# Fitting a minibinder to SKP2A

The site on the putative F-box protein SKP2A, from Mesangiospermae, posed a mixed chemical problem. Its strands offered backbone groups in need of hydrogen-bond partners and hydrophobic side chains in need of cover, while its loops placed aromatic rings among charges of both signs.

Target sequence: MNSLVQSLAPKFTKLQVLSLRQDRPQLEDIAVETVATLCHDLRDLDLSKSFRLTDCSLYSLANGCPRLTKLNISGCSAFSDSALAYLTSYCRNLKSLNLCGCVRAATDRALQAIAYNCSQLQTLNLGWCEDISDNGVTSLASGCPDLRALDLCGCVLITGFDFDDVAEALLLEDVFALTLV

Starting binder, 92 residues: MRRRGGRYVFILFIKIPRLRGLETRDEFIEAVDETLDAVEDYLEDDQIEALREYYREELEEAESRDEMFLLMVDLKDDIARLFRENWDRENQ

Here is the predicted structure of the unmutated complex.
């Protein structure tokens, strides 16, 4: 995979949509760096399940792909919250962000950075992100007025705040929620 | 998602087993079972049993903790998809 990405990226520098999802992920930072330095028009990028990727990949994407609107990094468990915050400060046009299983990156601090930088966000997946608390969700409500889908499954620190309070914070007429005990 | 002309947010909030600290295959198998038990009122019985059988088989073949963790990410995606499909069918 890595060699293929490195050899093909120079030929597709106008690429806007790229999926590198694999059943047995082998993707490493050098492939992401190559894409980020050559494919500056990327809007949609899927790196899901690439657990070998490190903060270097997020730094590369921030510097090379500021036009990203959709980013899937689910299952990329090695990213830190600092690198995610760095990414959001450059990729301000994000509308969809999948952080499912990003156990180190998805913290209340990172959610504050998302809320501050990504005001157009519409979809956020925080599944299995066990460090997220009510404070992080409140930050999102304050900073992301267009938010319309939020996945909190497996966020064990969420204490079950009143969903009417969420609707008020997000200026919504209604909230649909699935709560399982 | 019950009002015409209104704005909605779709929140999926499921209290399911903590994954931090799981190391063994048996612990991940138990986590799948607990997760599926937690959602059984929202999915059809055959959907639950298909997921349980599939993920038990995949966990038996997994060769590392990282692979088992990625299976949990896949499981959550399957549950969310099936829940949305079932909800849409029953409400519109």
């Amino acid at each position: 995979m890595n060699s293929l990405v490195q050899s093909l990226a120079p030929k597709f520098t106008k690429l806007q949509v790229l999926s590198l999802r694999q059943d047995r992920p082998q993707l490493e930072d050098i492939a992401v760096e190559t894409v980020a330095t050559l494919c500056h028009d990327l809007r949609d990028l899927d790196l899901s399940k690439s657990f070998r990727l490190t903060d270097c990949s997020l730094y590369s994407l921030a510097n090379g792909c500021p036009r990203l609107t959709k980013l899937n990094i689910s299952g990329c468990s090695a990213f830190s919250d600092s690198a995610l915050a760095y990414l959001t400060s450059y990729c301000r046009n994000l509308k969809s962000l999948n952080l499912c299983g990003c156990v180190r990156a998805a913290t209340d601090r990172a959610l504050q950075a998302i809320a501050y930088n990504c005001s157009q966000l519409q979809t956020l997946n925080l599944g299995w992100c066990e460090d997220i608390s009510d404070n992080g969700v409140t930050s999102l409500a304050s900073g992301c007025p267009d938010l319309r889908a939020l996945d909190l499954c497996g966020c064990v620190l969420i204490t079950g705040f009143d969903f009417d309070d969420v609707a008020e914070a997000l200026l919504l007429e209604d909230v649909f929620a699935l709560t399982l005990v | 998602m019950r009002r015409r002309g209104g704005r909605y947010v779709f929140i999926l909030f499921i209290k399911i087993p903590r994954l931090r600290g799981l190391e063994t295959r048996d612990e991940f198998i138990e986590a799948v079972d607990e997760t599926l038990d937690a959602v059984e009122d929202y999915l059809e019985d055959d959907q639950i049993e298909a997921l349980r059988e599939y993920y038990r088989e995949e966990l038996e073949e997994a060769e590392s903790r990282d692979e088992m963790f990625l299976l949990m990410v896949d499981l959550k995606d399957d549950i969310a998809r099936l829940f949305r499909e079932n909800w849409d069918r029953e409400n519109q």

All structures and outcomes described here were computed, and none was measured in an experiment.

In the starting model, the binder's first strand hydrogen-bonded to the target backbone along R148 to G154 and F176 to L180. The following loop lay against target W128 and E130, and the third helix reached from target F51 toward L178.

## The binder's strand and its surroundings

The first design, F10Y in the strand, scored level with the start. F10 had made backbone hydrogen bonds to target R148 and L150 and rested against F176. Y10 instead bonded to the backbone of target F176 and lay against L150, F163 and V175, while binder R7 lost its bonds to target P145 and L170. One arrangement apparently substituted for the other, and F10 was kept.

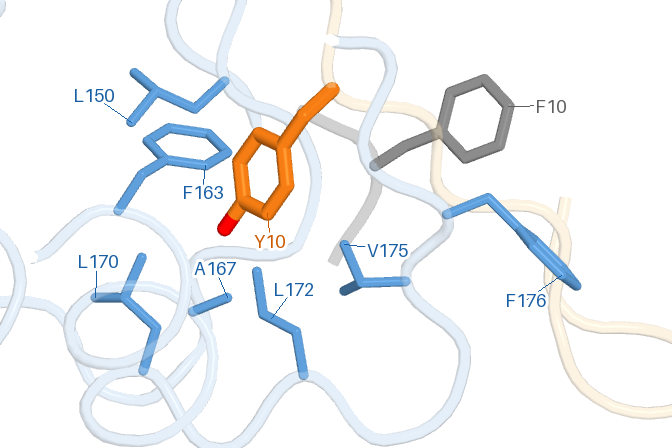
F10Y, with the old side chain in gray, the new one in orange, and target residues including L150, F163, V175 and F176 in blue. These views use one predicted model apiece and draw its polar contacts as dashes; the discussion ignores those that don't recur across predictions.

E63A, in a binder loop, left predicted affinity about the same and was not retained. Neither side chain held a steady contact with the target, which probably explained why the charge was dispensable.

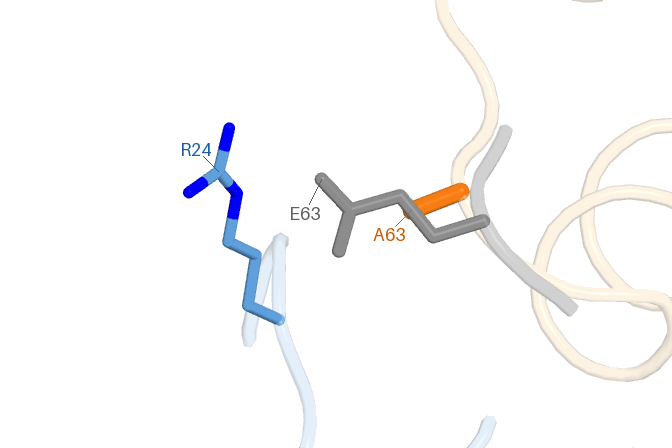
E63A, shown with target R24.

In the first helix, Y42R was predicted to be tolerated, without gain. Tyrosine had covered target L178 and L180; arginine stayed against L180 and hydrogen-bonded to the backbone of T179. Elsewhere, new packing may have offset the loss of backbone bonds from binder V9 and I11 to target F176. Y42 stayed.

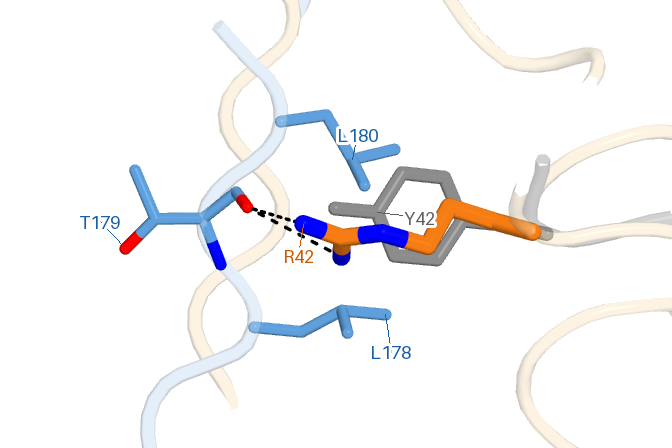
Y42R beside target L178, T179 and L180.

K15D reversed a charge just beyond the strand and made little difference to the score. K15 had shared a backbone hydrogen bond with target L180, whereas aspartate only grazed L180 and V181. That bond seemed to contribute little, and the start remained the working design.

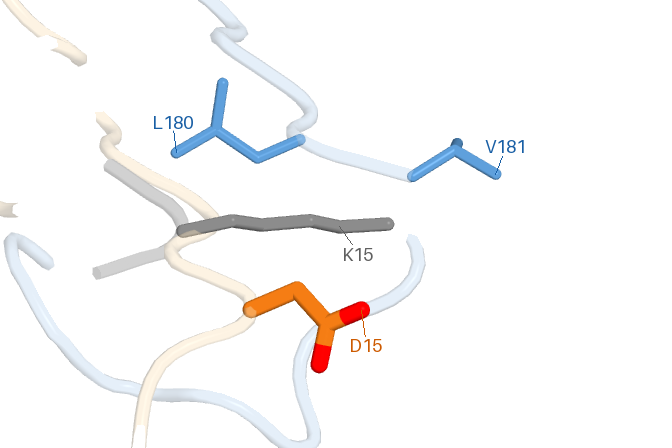
K15D near target L180 and V181, with the old binder laid onto the new pose.

With I11L, in the middle of the strand, predicted affinity rose. Isoleucine had touched target F163, V175 and A177. Leucine kept A177 and the backbone bonds to F176 and L178, but now reached target L150 and L152. Leucine branches one carbon farther from the backbone, which may have suited this hydrophobic patch better. Binder G6 also gained a backbone bond to target D174, and binder Y8 met target F176. This became the working design.

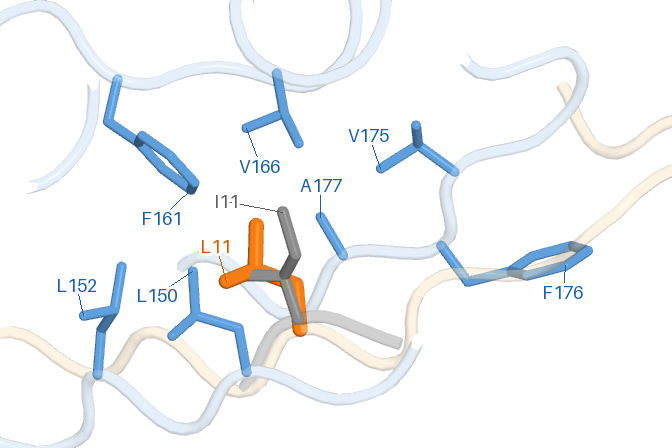
I11L among target L150, L152, V175, F176 and A177.

R2E, near the binder's N terminus, scored about the same as the new working design and was set aside. Arginine had only brushed target D174 and F176, and glutamate found no steady partner. The backbone bond from binder L11 to target L178 was among the contacts lost elsewhere, at no evident cost.

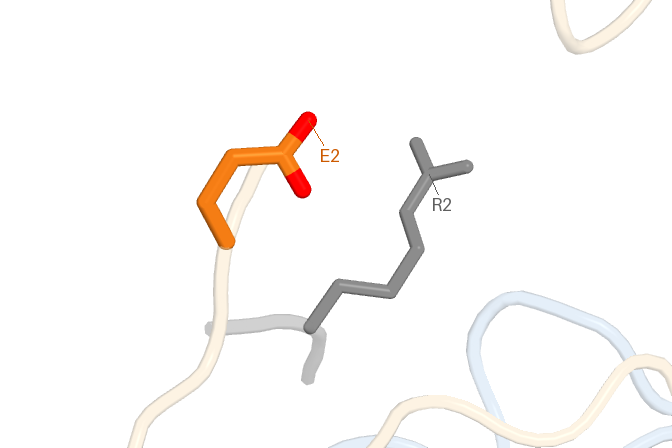
R2E, with the old binder laid onto the new pose and no target residue close enough to draw.

## The third helix and the loop after the strand

L70F, in the third helix, made the binder far less likely to bind, by the model. Leucine had nestled against target K49, F51 and G75. Phenylalanine kept these neighbours and added P25, but binder D66 came away from target F51 and binder G6 lost its bond to target D174. The rigid ring may have been too bulky for the helix to sit as before. The mutation was discarded.

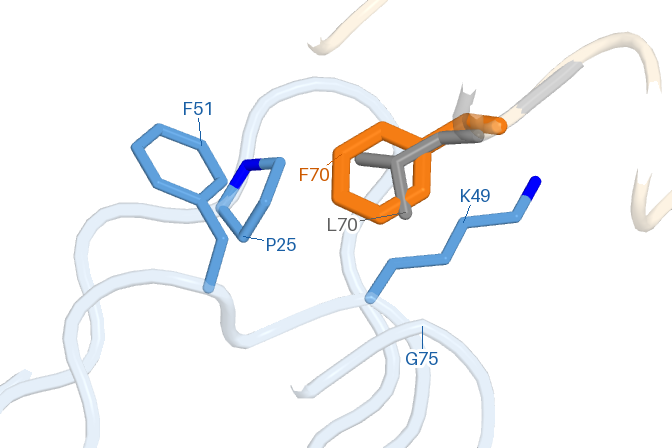
L70F with target P25, K49, F51 and G75.

The loop mutation K15P produced no appreciable change in predicted affinity. In the working design, lysine had hydrogen-bonded to the backbone of target I158; proline leaned on target G154, C155 and V156 instead. Together with K15D, this suggested that the position had no particular need for lysine, though K15 was left in place.

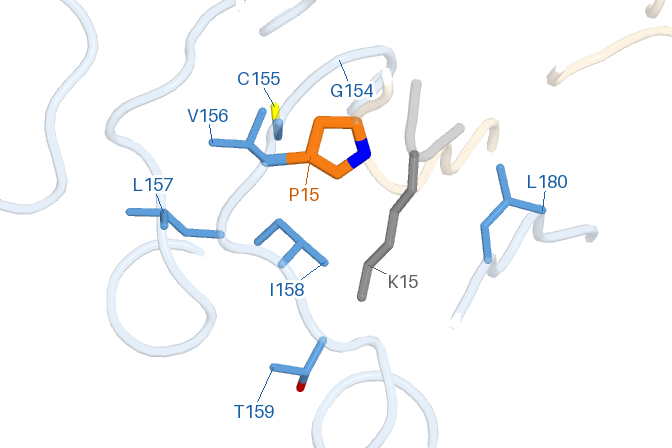
K15P alongside target G154, C155, V156 and I158.

Farther along the loop, R18V was neutral in the model and was not adopted. Arginine had lain against target E130 and V156, and the shorter valine reached only E130. R18 had formed no salt bridge with that glutamate, so its charge may have mattered little.

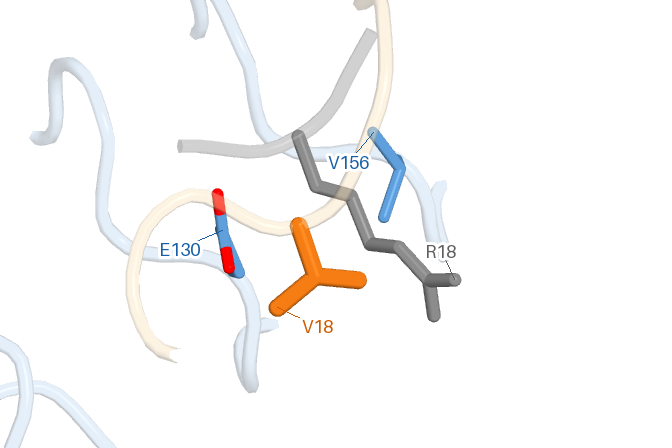
R18V next to target E130 and V156.

The design carrying K76L, in the third helix, scored on a par with the working design. Leucine gave up lysine's contact and salt bridge with target D151 but preserved the packing against C100, G127, W128 and C153. Binder V73 also picked up target S74 and G75. Lysine's hydrocarbon stem may have supplied much of its value, or the new packing may have compensated. K76 was retained.

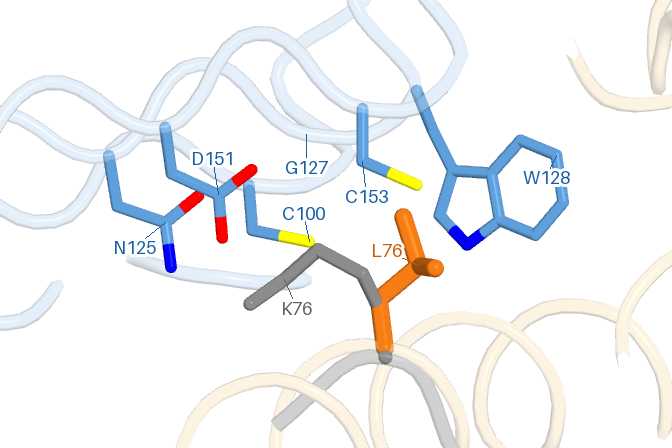
K76L surrounded by target C100, G127, W128, D151 and C153.

Predicted affinity fell sharply with D66F, near the start of the same helix. Aspartate had sat against target F51, but phenylalanine lost that contact and merely skimmed target S77. The bond from binder G6 to target D174 went too, although it had also disappeared harmlessly with R18V. A large hydrophobic ring left without a partner was a plausible cause, and D66 stayed.

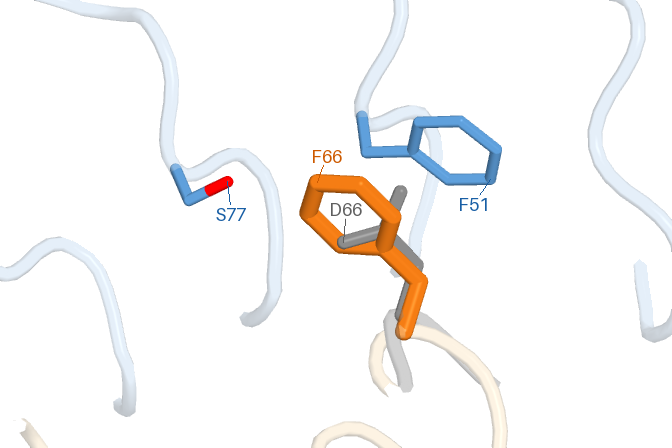
D66F with target F51 and S77.

## The strand's far end and the neighbouring helix

I14S, at the end of the strand, left the binder about as likely to bind, by the model. Isoleucine had contacted target C153 and L180 and made a backbone bond to G154, while serine kept only a glancing touch on L180. Binder T35 gained contact with target W128, but the contacts did not clearly explain why the losses cost so little. The working design was unchanged.

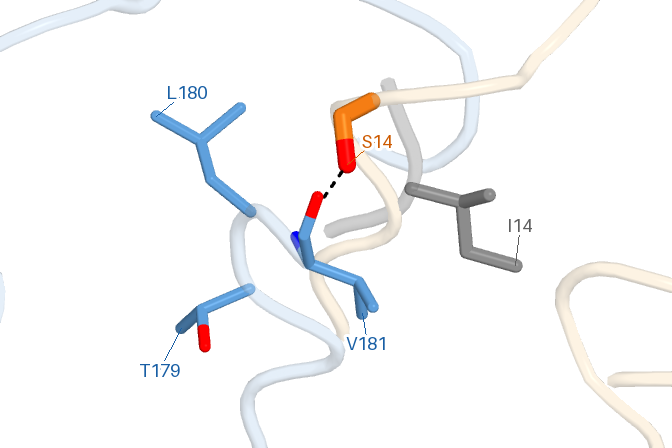
I14S near target T179, L180 and V181, with the old binder laid onto the new pose.

The modelled interface improved with I16L, in the adjoining loop. In the working design, isoleucine had engaged only target W128; leucine spanned W128, C153 and G154. Its shape probably filled the space beside the tryptophan more fully, even though binder L12 ceased to pack against target C153. The mutation joined I11L in the working design.

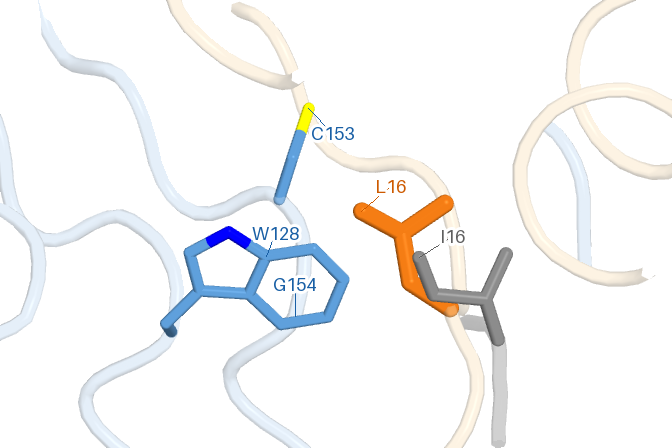
I16L with target W128, C153 and G154.

A80K, in the third helix, neither raised nor lowered predicted affinity appreciably. Alanine had scarcely reached target D151, and lysine formed a salt bridge with it. Binder K76 already paired with that aspartate, so another positive charge may have been redundant. A80 was kept.

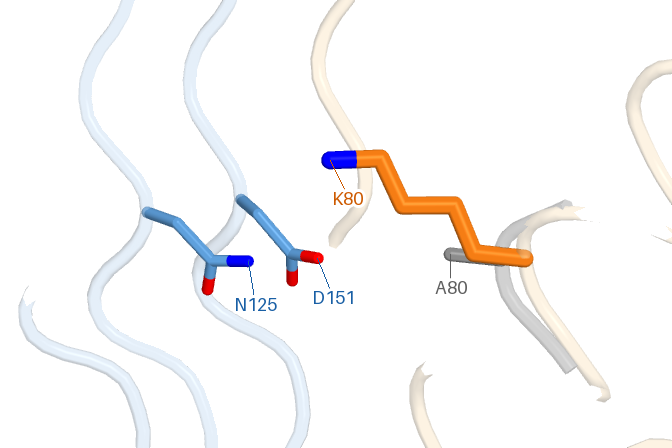
A80K beside target N125 and D151.

Back on the strand, I14K scored much like the working design and was not carried forward. Isoleucine's packing against target C153 and L178 and its backbone bond to G154 vanished, and lysine made no lasting contact. The pose shifted, with binder V9 and L11 forming backbone bonds to target L150. As with serine, contacts elsewhere may have absorbed the loss.

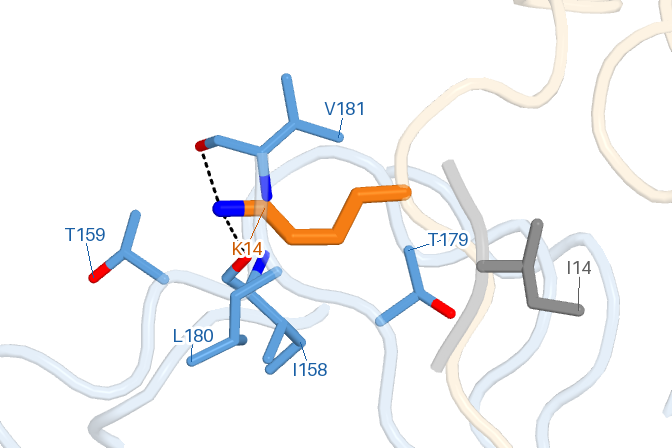
I14K near target I158, T159, L180 and V181, with the old binder laid onto the new pose.

## The whole interface

The best design carried I11L and I16L, and in the model it scored far above the start, with a confidently predicted interface.

Final sequence: MRRRGGRYVFLLFIKLPRLRGLETRDEFIEAVDETLDAVEDYLEDDQIEALREYYREELEEAESRDEMFLLMVDLKDDIARLFRENWDRENQ

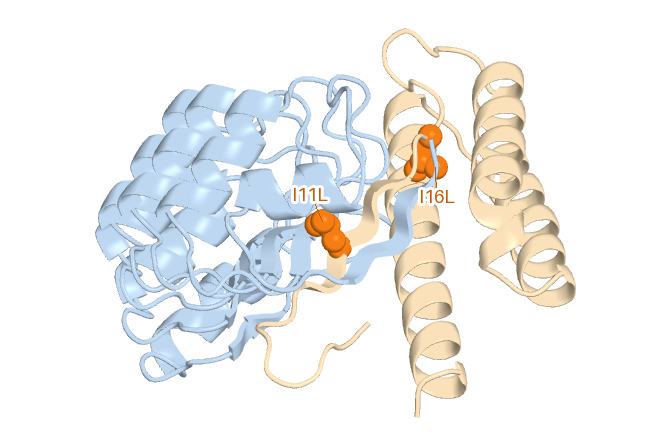
The final complex, with the target in pale blue, the binder in pale orange, and the side chains changed by I11L and I16L as orange spheres.

The predictions favored a binder whose strand, from V9 to I14, paired with the target backbone and covered the nearby hydrophobic side chains. Leucine was preferred to isoleucine at binder position 11, against target L150 and A177, and at position 16, against target W128, C153 and G154.

On the third helix, the predictions favored keeping aspartate at 66 and leucine at 70, both beside target F51. Phenylalanine at either position was the change to avoid. Binder position 76 accepted either lysine or leucine against target W128. Salt bridges from binder R20 to target D131, binder E67 to target R24, and binder D74 to target R21 and K49 were also present, but their importance went untested.

Binder positions 2, 10, 14, 15, 18, 42, 63 and 80 tolerated the substitutions tried without benefit. Adding, removing or reversing charge brought no predicted gain, and the model favored aliphatic side chains shaped to fit at positions 11 and 16.